The target is ribosome maturation factor RimP from Streptococcus pyogenes serotype M2.

Target sequence: MDSQGPIILEKSIKIEEVIKIANTSIIDIVTKTVTPEIKAPYELVDVEYDKMGSDYILSILVDKEGGITVEDTSDLTNIISPLLDTIDPDPFPNQYMLEVSSPGLERPLKTADSLKAAVGSYINVSLYQAIDKVKVFQGDLLAFDGETLTIDYLDKTRHKIVNIPYQAVAKVRMAVKL

Starting minibinder: RKKEAKLRFKKMLAEIAKEGGNSEEDYERHKRMFLEFIKKYPMYFTEEDLKEMLEEFQEIFKKR

Predicted starting complex, target first:
Amino acid sequence: MDSQGPIILEKSIKIEEVIKIANTSIIDIVTKTVTPEIKAPYELVDVEYDKMGSDYILSILVDKEGGITVEDTSDLTNIISPLLDTIDPDPFPNQYMLEVSSPGLERPLKTADSLKAAVGSYINVSLYQAIDKVKVFQGDLLAFDGETLTIDYLDKTRHKIVNIPYQAVAKVRMAVKL
Amino acid sequence: RKKEAKLRFKKMLAEIAKEGGNSEEDYERHKRMFLEFIKKYPMYFTEEDLKEMLEEFQEIFKKR
């Protein structure tokens, strides 16, 4: 139920937005804290902090070459849990549950650094606008220099190479060869 | 430090109320001030605190 006047309602801040901003800031603090301690062979993929029913869940998404096992998540939990307890001041205004898990096979590549690390991998790239009538390229990432992606993809039975400006890219994710 | 953060919030609200202004630009500036405060100090405020703080912020605009 809104408490503002009729015209201001469309521009009013909603409590959900305020909570989201606060939670995003908590995510940033956690990410900065755990990143240095998540070392090879593990990779930090993402950090999520959301309310689920009456509980808050802090999800640490990790991966490694060959896949994450239950023993891996248990080992990482034993490293991460005490590390979170050392943050001063305590960043969590509410009690929460810690979950360490993997993102699955098609994880997003949200930063230039993660994309550089994915050179040699099979990826899916979505563009803001089509290049040669194609908005989505899926293929092997041959190179990325910080400005241009080079992708070897199949057009029917022929390998083709496309060079895509990074600023034209809307989304990049890992992909599975079928 | 929660007490200090709440005091800073009250001071910010008092400053916003004192400045006034009815333009869309004035509202957006004050809204940004509120949201940046929340972004800077998330560790001190539960959901209940955030709800109360938002209500106090919104009360300023009911008088305009």

Every structure and binding change described here is computationally predicted, and none has been confirmed by measurement.

Problem: Is it true that K39E+M43R+L54F+Q58M would leave binding unaffected?

Solution: No, predicted binding drops, and the variant cannot be placed reliably. In the starting design, Met43 rests on target Pro91 and Leu54 on target Ile13, Ile15 and Val18, while Lys39 and Gln58 form hydrogen bonds. Charge or bulk at the greasy contacts may be responsible. The starting design remains the template, the best so far, on which each variant is built.

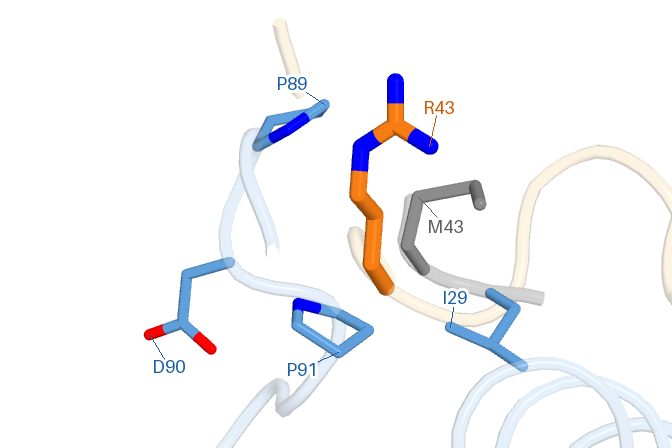
M43R near target Ile29, Pro89 and Pro91, with the old side chain gray, the new one orange and target residues blue. Each close-up shows one of several predicted models, with close polar atoms joined by dashes; the discussion ignores those that don't recur across predictions.

Problem: Explain what K31F+L35P+F45Y+L50R does to binding.

Solution: It severely impairs predicted binding, leaving no dependable pose. Pro35 probably disrupts the binder's second helix, where leucine met target Ile13 and Ile21. Arg50 brings charge to a position facing target Val18 and Ile19.

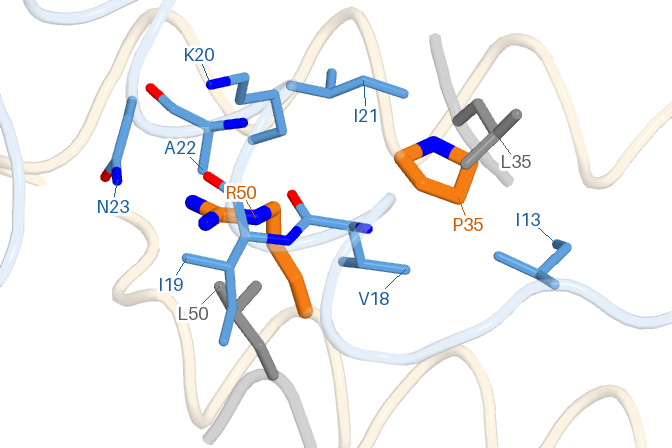
L50R and L35P, overlaid on the template's pose, near target Val18, Ile19 and Ile21.

Problem: If the binder carried L54E+F57H, would binding get stronger?

Solution: No, it is expected to weaken sharply, and the model finds no convincing complex. Both original side chains cover target Ile13. Polar replacements would be costly to bury against that hydrocarbon.

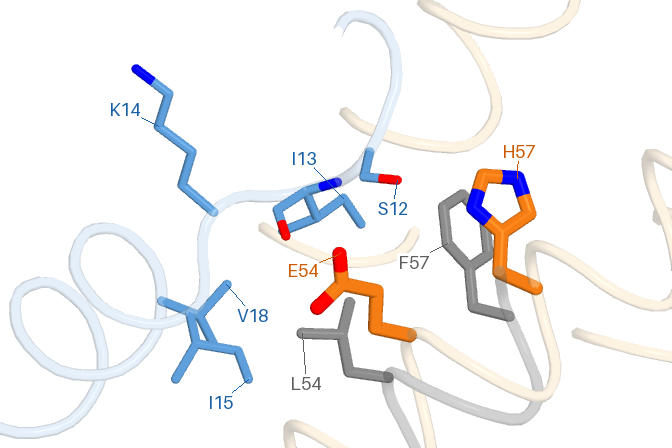
L54E and F57H near target Ile13, Ile15 and Val18.

Problem: After E24Q+F34Y+K39Y+T46D, does the binder bind more or less avidly?

Solution: Far more avidly, the prediction suggests, and this becomes the template. Tyr39 keeps lysine's backbone hydrogen bond to target Ser25, lays its ring against target Ile21, Thr24 and Ser25, and hydrogen-bonds to target Asp28. Tyr34 retains phenylalanine's contacts, and Asp46, like threonine, only grazes the target. Gln24 gives up a salt bridge to target Lys11, while binder Lys31 gains one to target Glu17. Tyr39 is the likeliest contributor, though it is not tested alone.

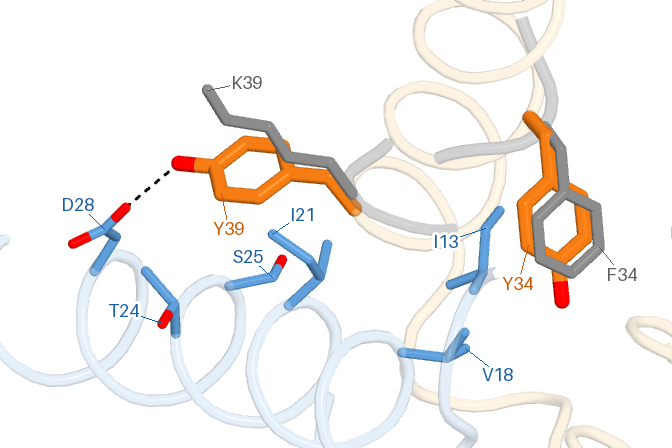
K39Y and F34Y near target Ile13, Val18, Ile21, Ser25 and Asp28.

Problem: Comment on whether Y39E+F45L+L50Q+K51Y favours or disfavours binding.

Solution: It strongly disfavours predicted binding, and the pose becomes uncertain. Glu39 removes the ring and may repel target Asp28, while Gln50 puts a polar group where leucine covered target Val18 and Ile19.

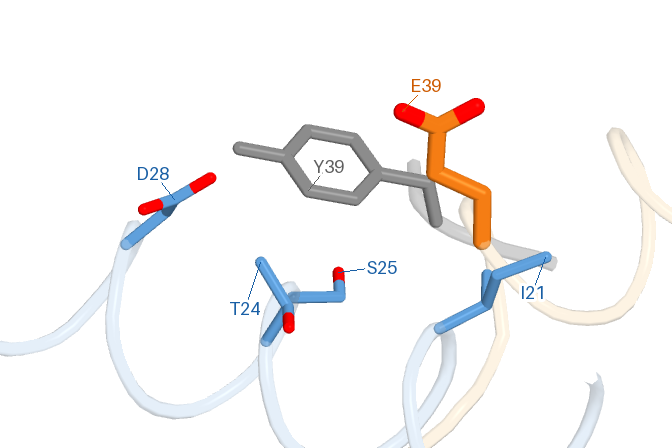
Y39E near target Ile21, Thr24, Ser25 and Asp28.

Problem: Is it true that L54F+Q58E would leave binding unaffected?

Solution: No, modelled binding drops. Phe54 keeps leucine's partners and adds target Lys14, but Glu58 loses glutamine's hydrogen bond to the backbone of target Ile13. Binder Lys31 also loses its salt bridge. Glutamate lacks glutamine's side-chain hydrogen donor, and the larger ring may crowd its neighbours.

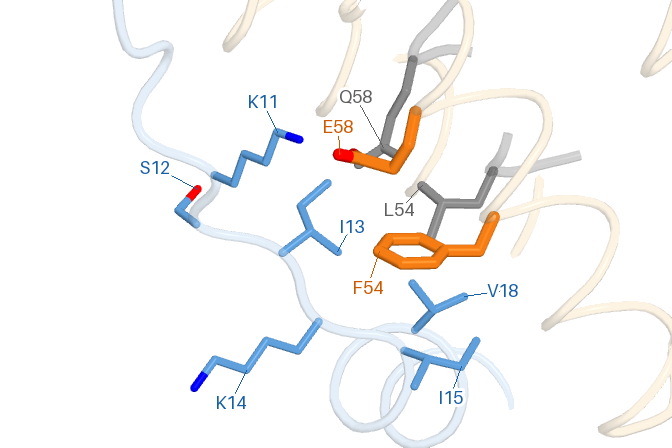
L54F and Q58E near target Ile13, Lys14 and Ile15.

Problem: Explain what K31R+Y39Q does to binding.

Solution: It greatly impairs computed binding. Arg31 preserves lysine's contacts with target Ile13 and Glu17. Gln39 still reaches target Ile21 and Ser25 but loses Thr24 and the bond to Asp28, so the missing tyrosine is the more plausible cause.

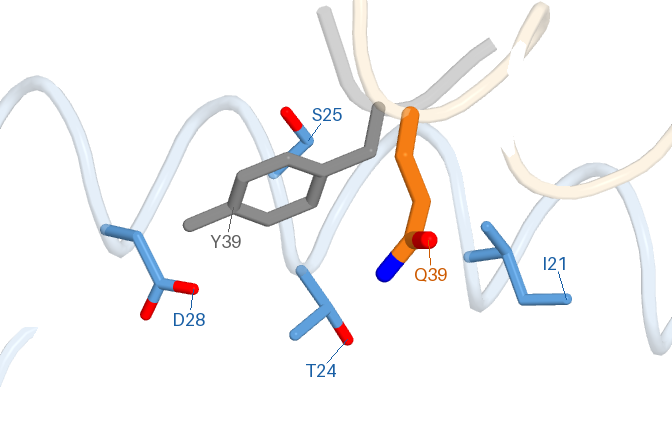
Y39Q near target Ile21, Thr24, Ser25 and Asp28.

Problem: If the binder carried N22T+Y27F+L35S+Y39E, would binding get stronger?

Solution: No, it is predicted to weaken considerably. Glu39 likewise loses target Thr24 and Asp28. Phe27 gives up tyrosine's hydrogen bonds to the backbone of target Lys11 and Ser12, though Thr22 keeps its own to Lys11. Ser35 trims an already marginal contact. Suspicion again falls on position 39.

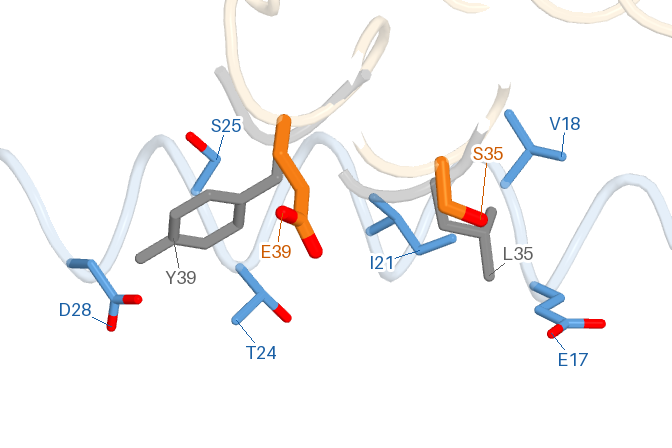
Y39E and L35S near target Glu17, Ile21, Thr24 and Asp28.

Problem: After N22H+K31N+Y39T+P42W, does the binder bind more or less avidly?

Solution: Much less avidly, according to the model, which settles on no clear pose. Thr39 is probably too short to reach target Asp28, Asn31 cannot form a salt bridge, and Trp42 may be too large for proline's place against target Ser25 and Ile26.

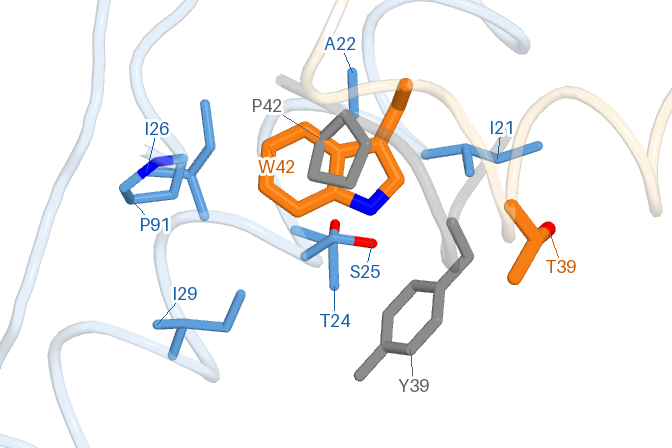
P42W and Y39T near target Ala22, Ser25 and Ile26.

Problem: Comment on whether Y27F+P42A favours or disfavours binding.

Solution: It favours predicted binding, and the template now carries both replacements. Phe27 lies against target Lys11 and Ser12, without tyrosine's hydrogen bonds. Ala42 touches target Ala22 instead of Ser25 and Ile26, and binder Glu47 adds packing against target Tyr56. Alanine suits a helix better than proline and may improve the fit, but the two effects cannot be separated.

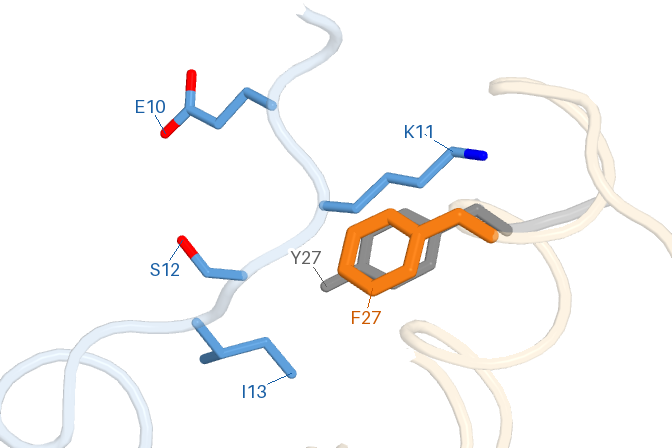
Y27F near target Glu10, Lys11, Ser12 and Ile13.

Problem: Is it true that F27R+A42E+L50N+K51A would leave binding unaffected?

Solution: No, predicted binding drops steeply, and no trustworthy arrangement emerges. Glu42 introduces charge beside target Ala22, and Asn50 removes leucine's nonpolar cover from target Val18 and Ile19. Both seem poorly matched to this hydrophobic helix face.

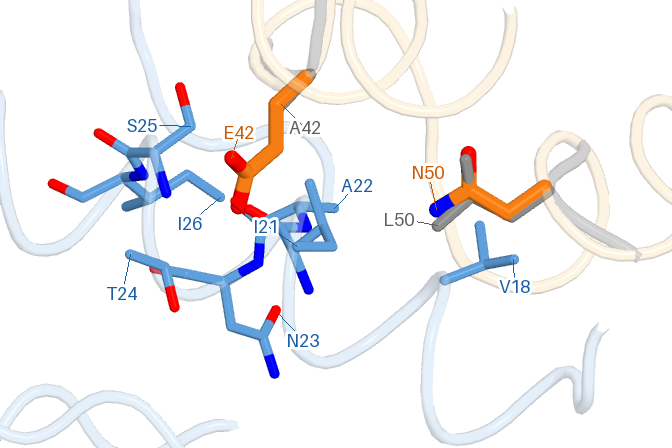
A42E and L50N, overlaid on the template's pose, near target Val18 and Ala22.

Problem: Explain what L35R+M43I+K51E+F57L does to binding.

Solution: It markedly impairs modelled binding. Arg35 forms a salt bridge with target Glu17 as binder Lys31 loses its own, and Ile43 adds contact with target Pro89. However, Leu57 only brushes target Ile13, which phenylalanine covered, and binder Asn22 loses its backbone bond to target Lys11. The new contacts apparently cannot compensate.

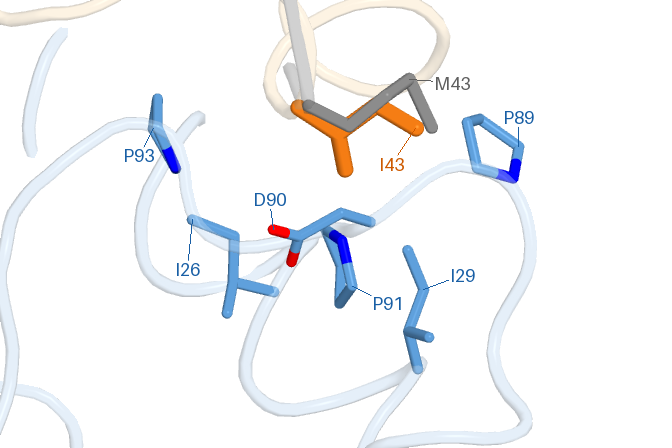
M43I near target Ile29, Pro89, Pro91 and Pro93.

Problem: If the binder carried K31A+E47N+L50Y+F57M, would binding get stronger?

Solution: No, it is expected to weaken greatly. Ala31 and Asn47 forfeit salt bridges to target Glu17 and Lys51, respectively. Tyr50 shifts from target Ile19 to Ala22, and Met57 makes no lasting contact. Any of these could contribute.

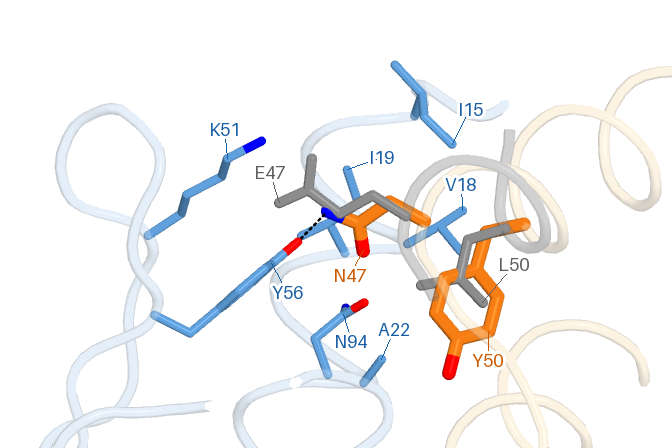
E47N and L50Y near target Ile19, Ala22, Lys51 and Tyr56.

Problem: After S23T+K51Y, does the binder bind more or less avidly?

Solution: Apparently neither; predicted binding looks about the same, and the template stays. Thr23 skims target Lys11 as serine did, and Tyr51 rests on target Ile15 as lysine did, suggesting that this contact needs no positive charge.

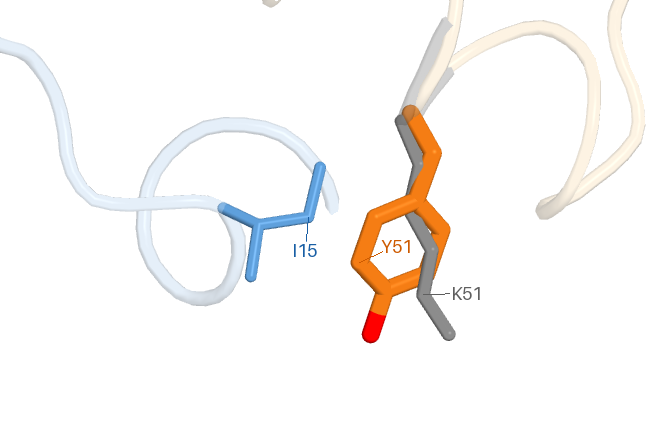
K51Y beside target Ile15.

Problem: Comment on whether Y34R+A42L+E47Q+L54A favours or disfavours binding.

Solution: It heavily disfavours computed binding, and the binder's placement is unresolved. Arg34 and Ala54 probably undermine the nonpolar packing around target Ile13 and Val18. Gln47 also lacks the charge that paired with target Lys51.

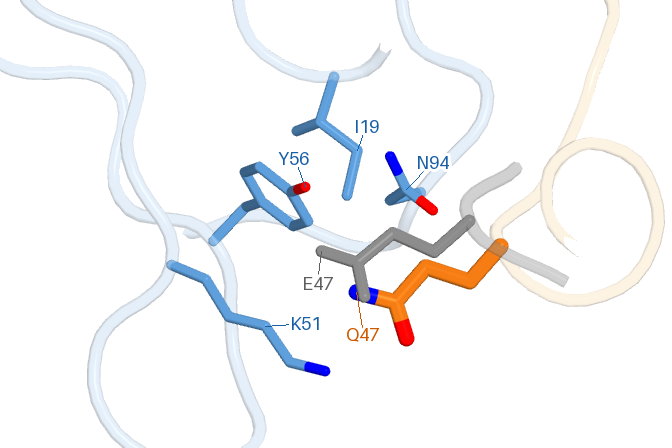
E47Q, overlaid on the template's pose, near target Ile19, Lys51 and Tyr56.

Problem: Is it true that L35A+M43F+D46E+K51I would leave binding unaffected?

Solution: No, predicted binding falls substantially. Phe43 adds target Ile29 to its Pro91 contact, but Glu46 loosens from target Pro93, and binder Glu47 loses its packing and hydrogen bond with target Tyr56. The ring may displace this end of the binder, although the contacts do not clearly explain so large a loss.

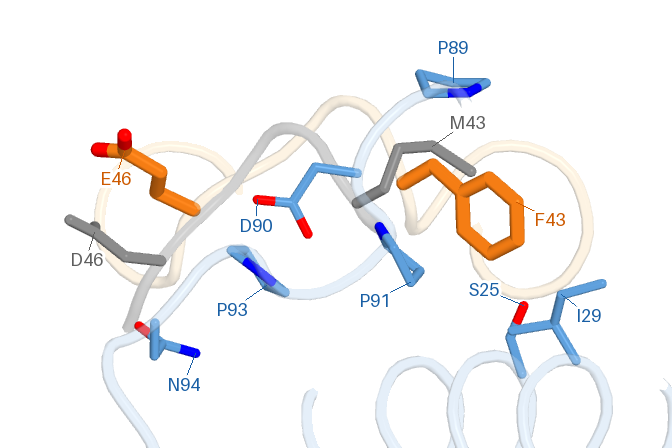
M43F and D46E near target Ile29, Pro91 and Pro93.

Problem: Explain what N22Y+Q24K+I38V+L50V does to binding.

Solution: It impairs predicted binding. Tyr22 loses the hydrogen bonds to target Lys11, and Lys24 loses glutamine's hold on target Leu9 and Glu10. Val38 keeps isoleucine's partners, but Val50 no longer touches target Ile19, presumably because it is shorter.

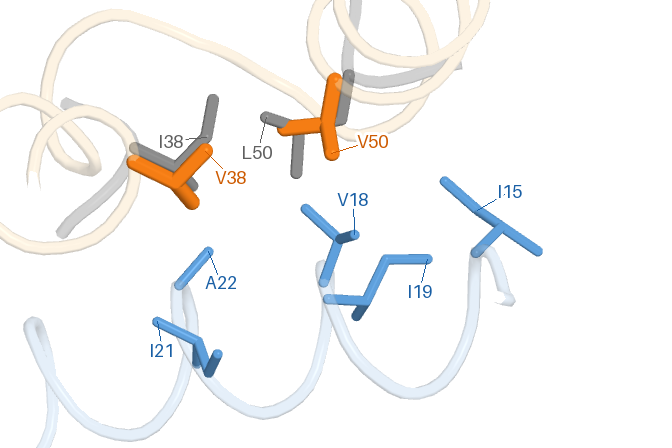
I38V and L50V near target Val18, Ile19 and Ala22.

Problem: If the binder carried K3R+D46N, would binding get stronger?

Solution: No, modelled binding stays about the same, and neither replacement is kept. Position 3 has no steady target contact either way. Asn46 meets target Pro93 as aspartate did, so shape may matter more than charge here.

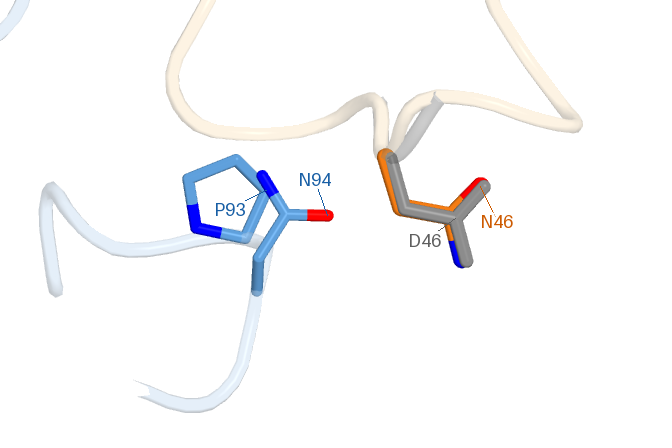
D46N near target Pro93 and Asn94.

The best design carries E24Q+Y27F+F34Y+K39Y+P42A+T46D. It has a confidently modelled interface and is predicted to bind far better than the starting design.

Final sequence: RKKEAKLRFKKMLAEIAKEGGNSQEDFERHKRMYLEFIYKYAMYFDEEDLKEMLEEFQEIFKKR

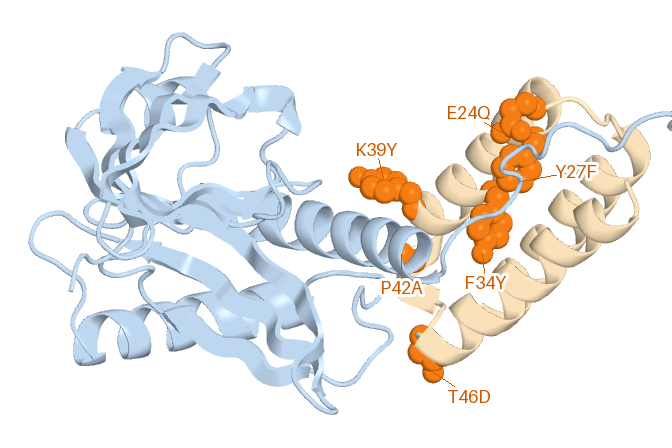
The final complex, with the target pale blue, the binder pale orange and side chains that differ from the start as orange spheres.

The predictions favour a binder that covers target Ile13, Ile15, Val18, Ile19 and Ala22 with well-fitted, largely nonpolar side chains: aromatic rings at 34 and 57, isoleucine at 38, leucines at 50 and 54, and a small alanine at 42. At the edges they favour binder Tyr39 spanning target Ile21 to Asp28, Phe27 against target Lys11 and Ser12, and Met43 on target Pro91.

Polar anchors surround this core. Binder Lys31 pairs with target Glu17, binder Glu47 with target Lys51 and Tyr56, and binder Asn22, Gln24 and Gln58 bond to the backbone of target Lys11, Glu10 and Ile13. Binder positions 3, 23, 46 and 51 appear to accept some substitution.

Because the replacements come in groups, individual roles remain inferences. The predictions nonetheless argue against removing Tyr39, adding charge or polarity to the core, shrinking or enlarging its leucines, and placing proline in the middle of a contact helix.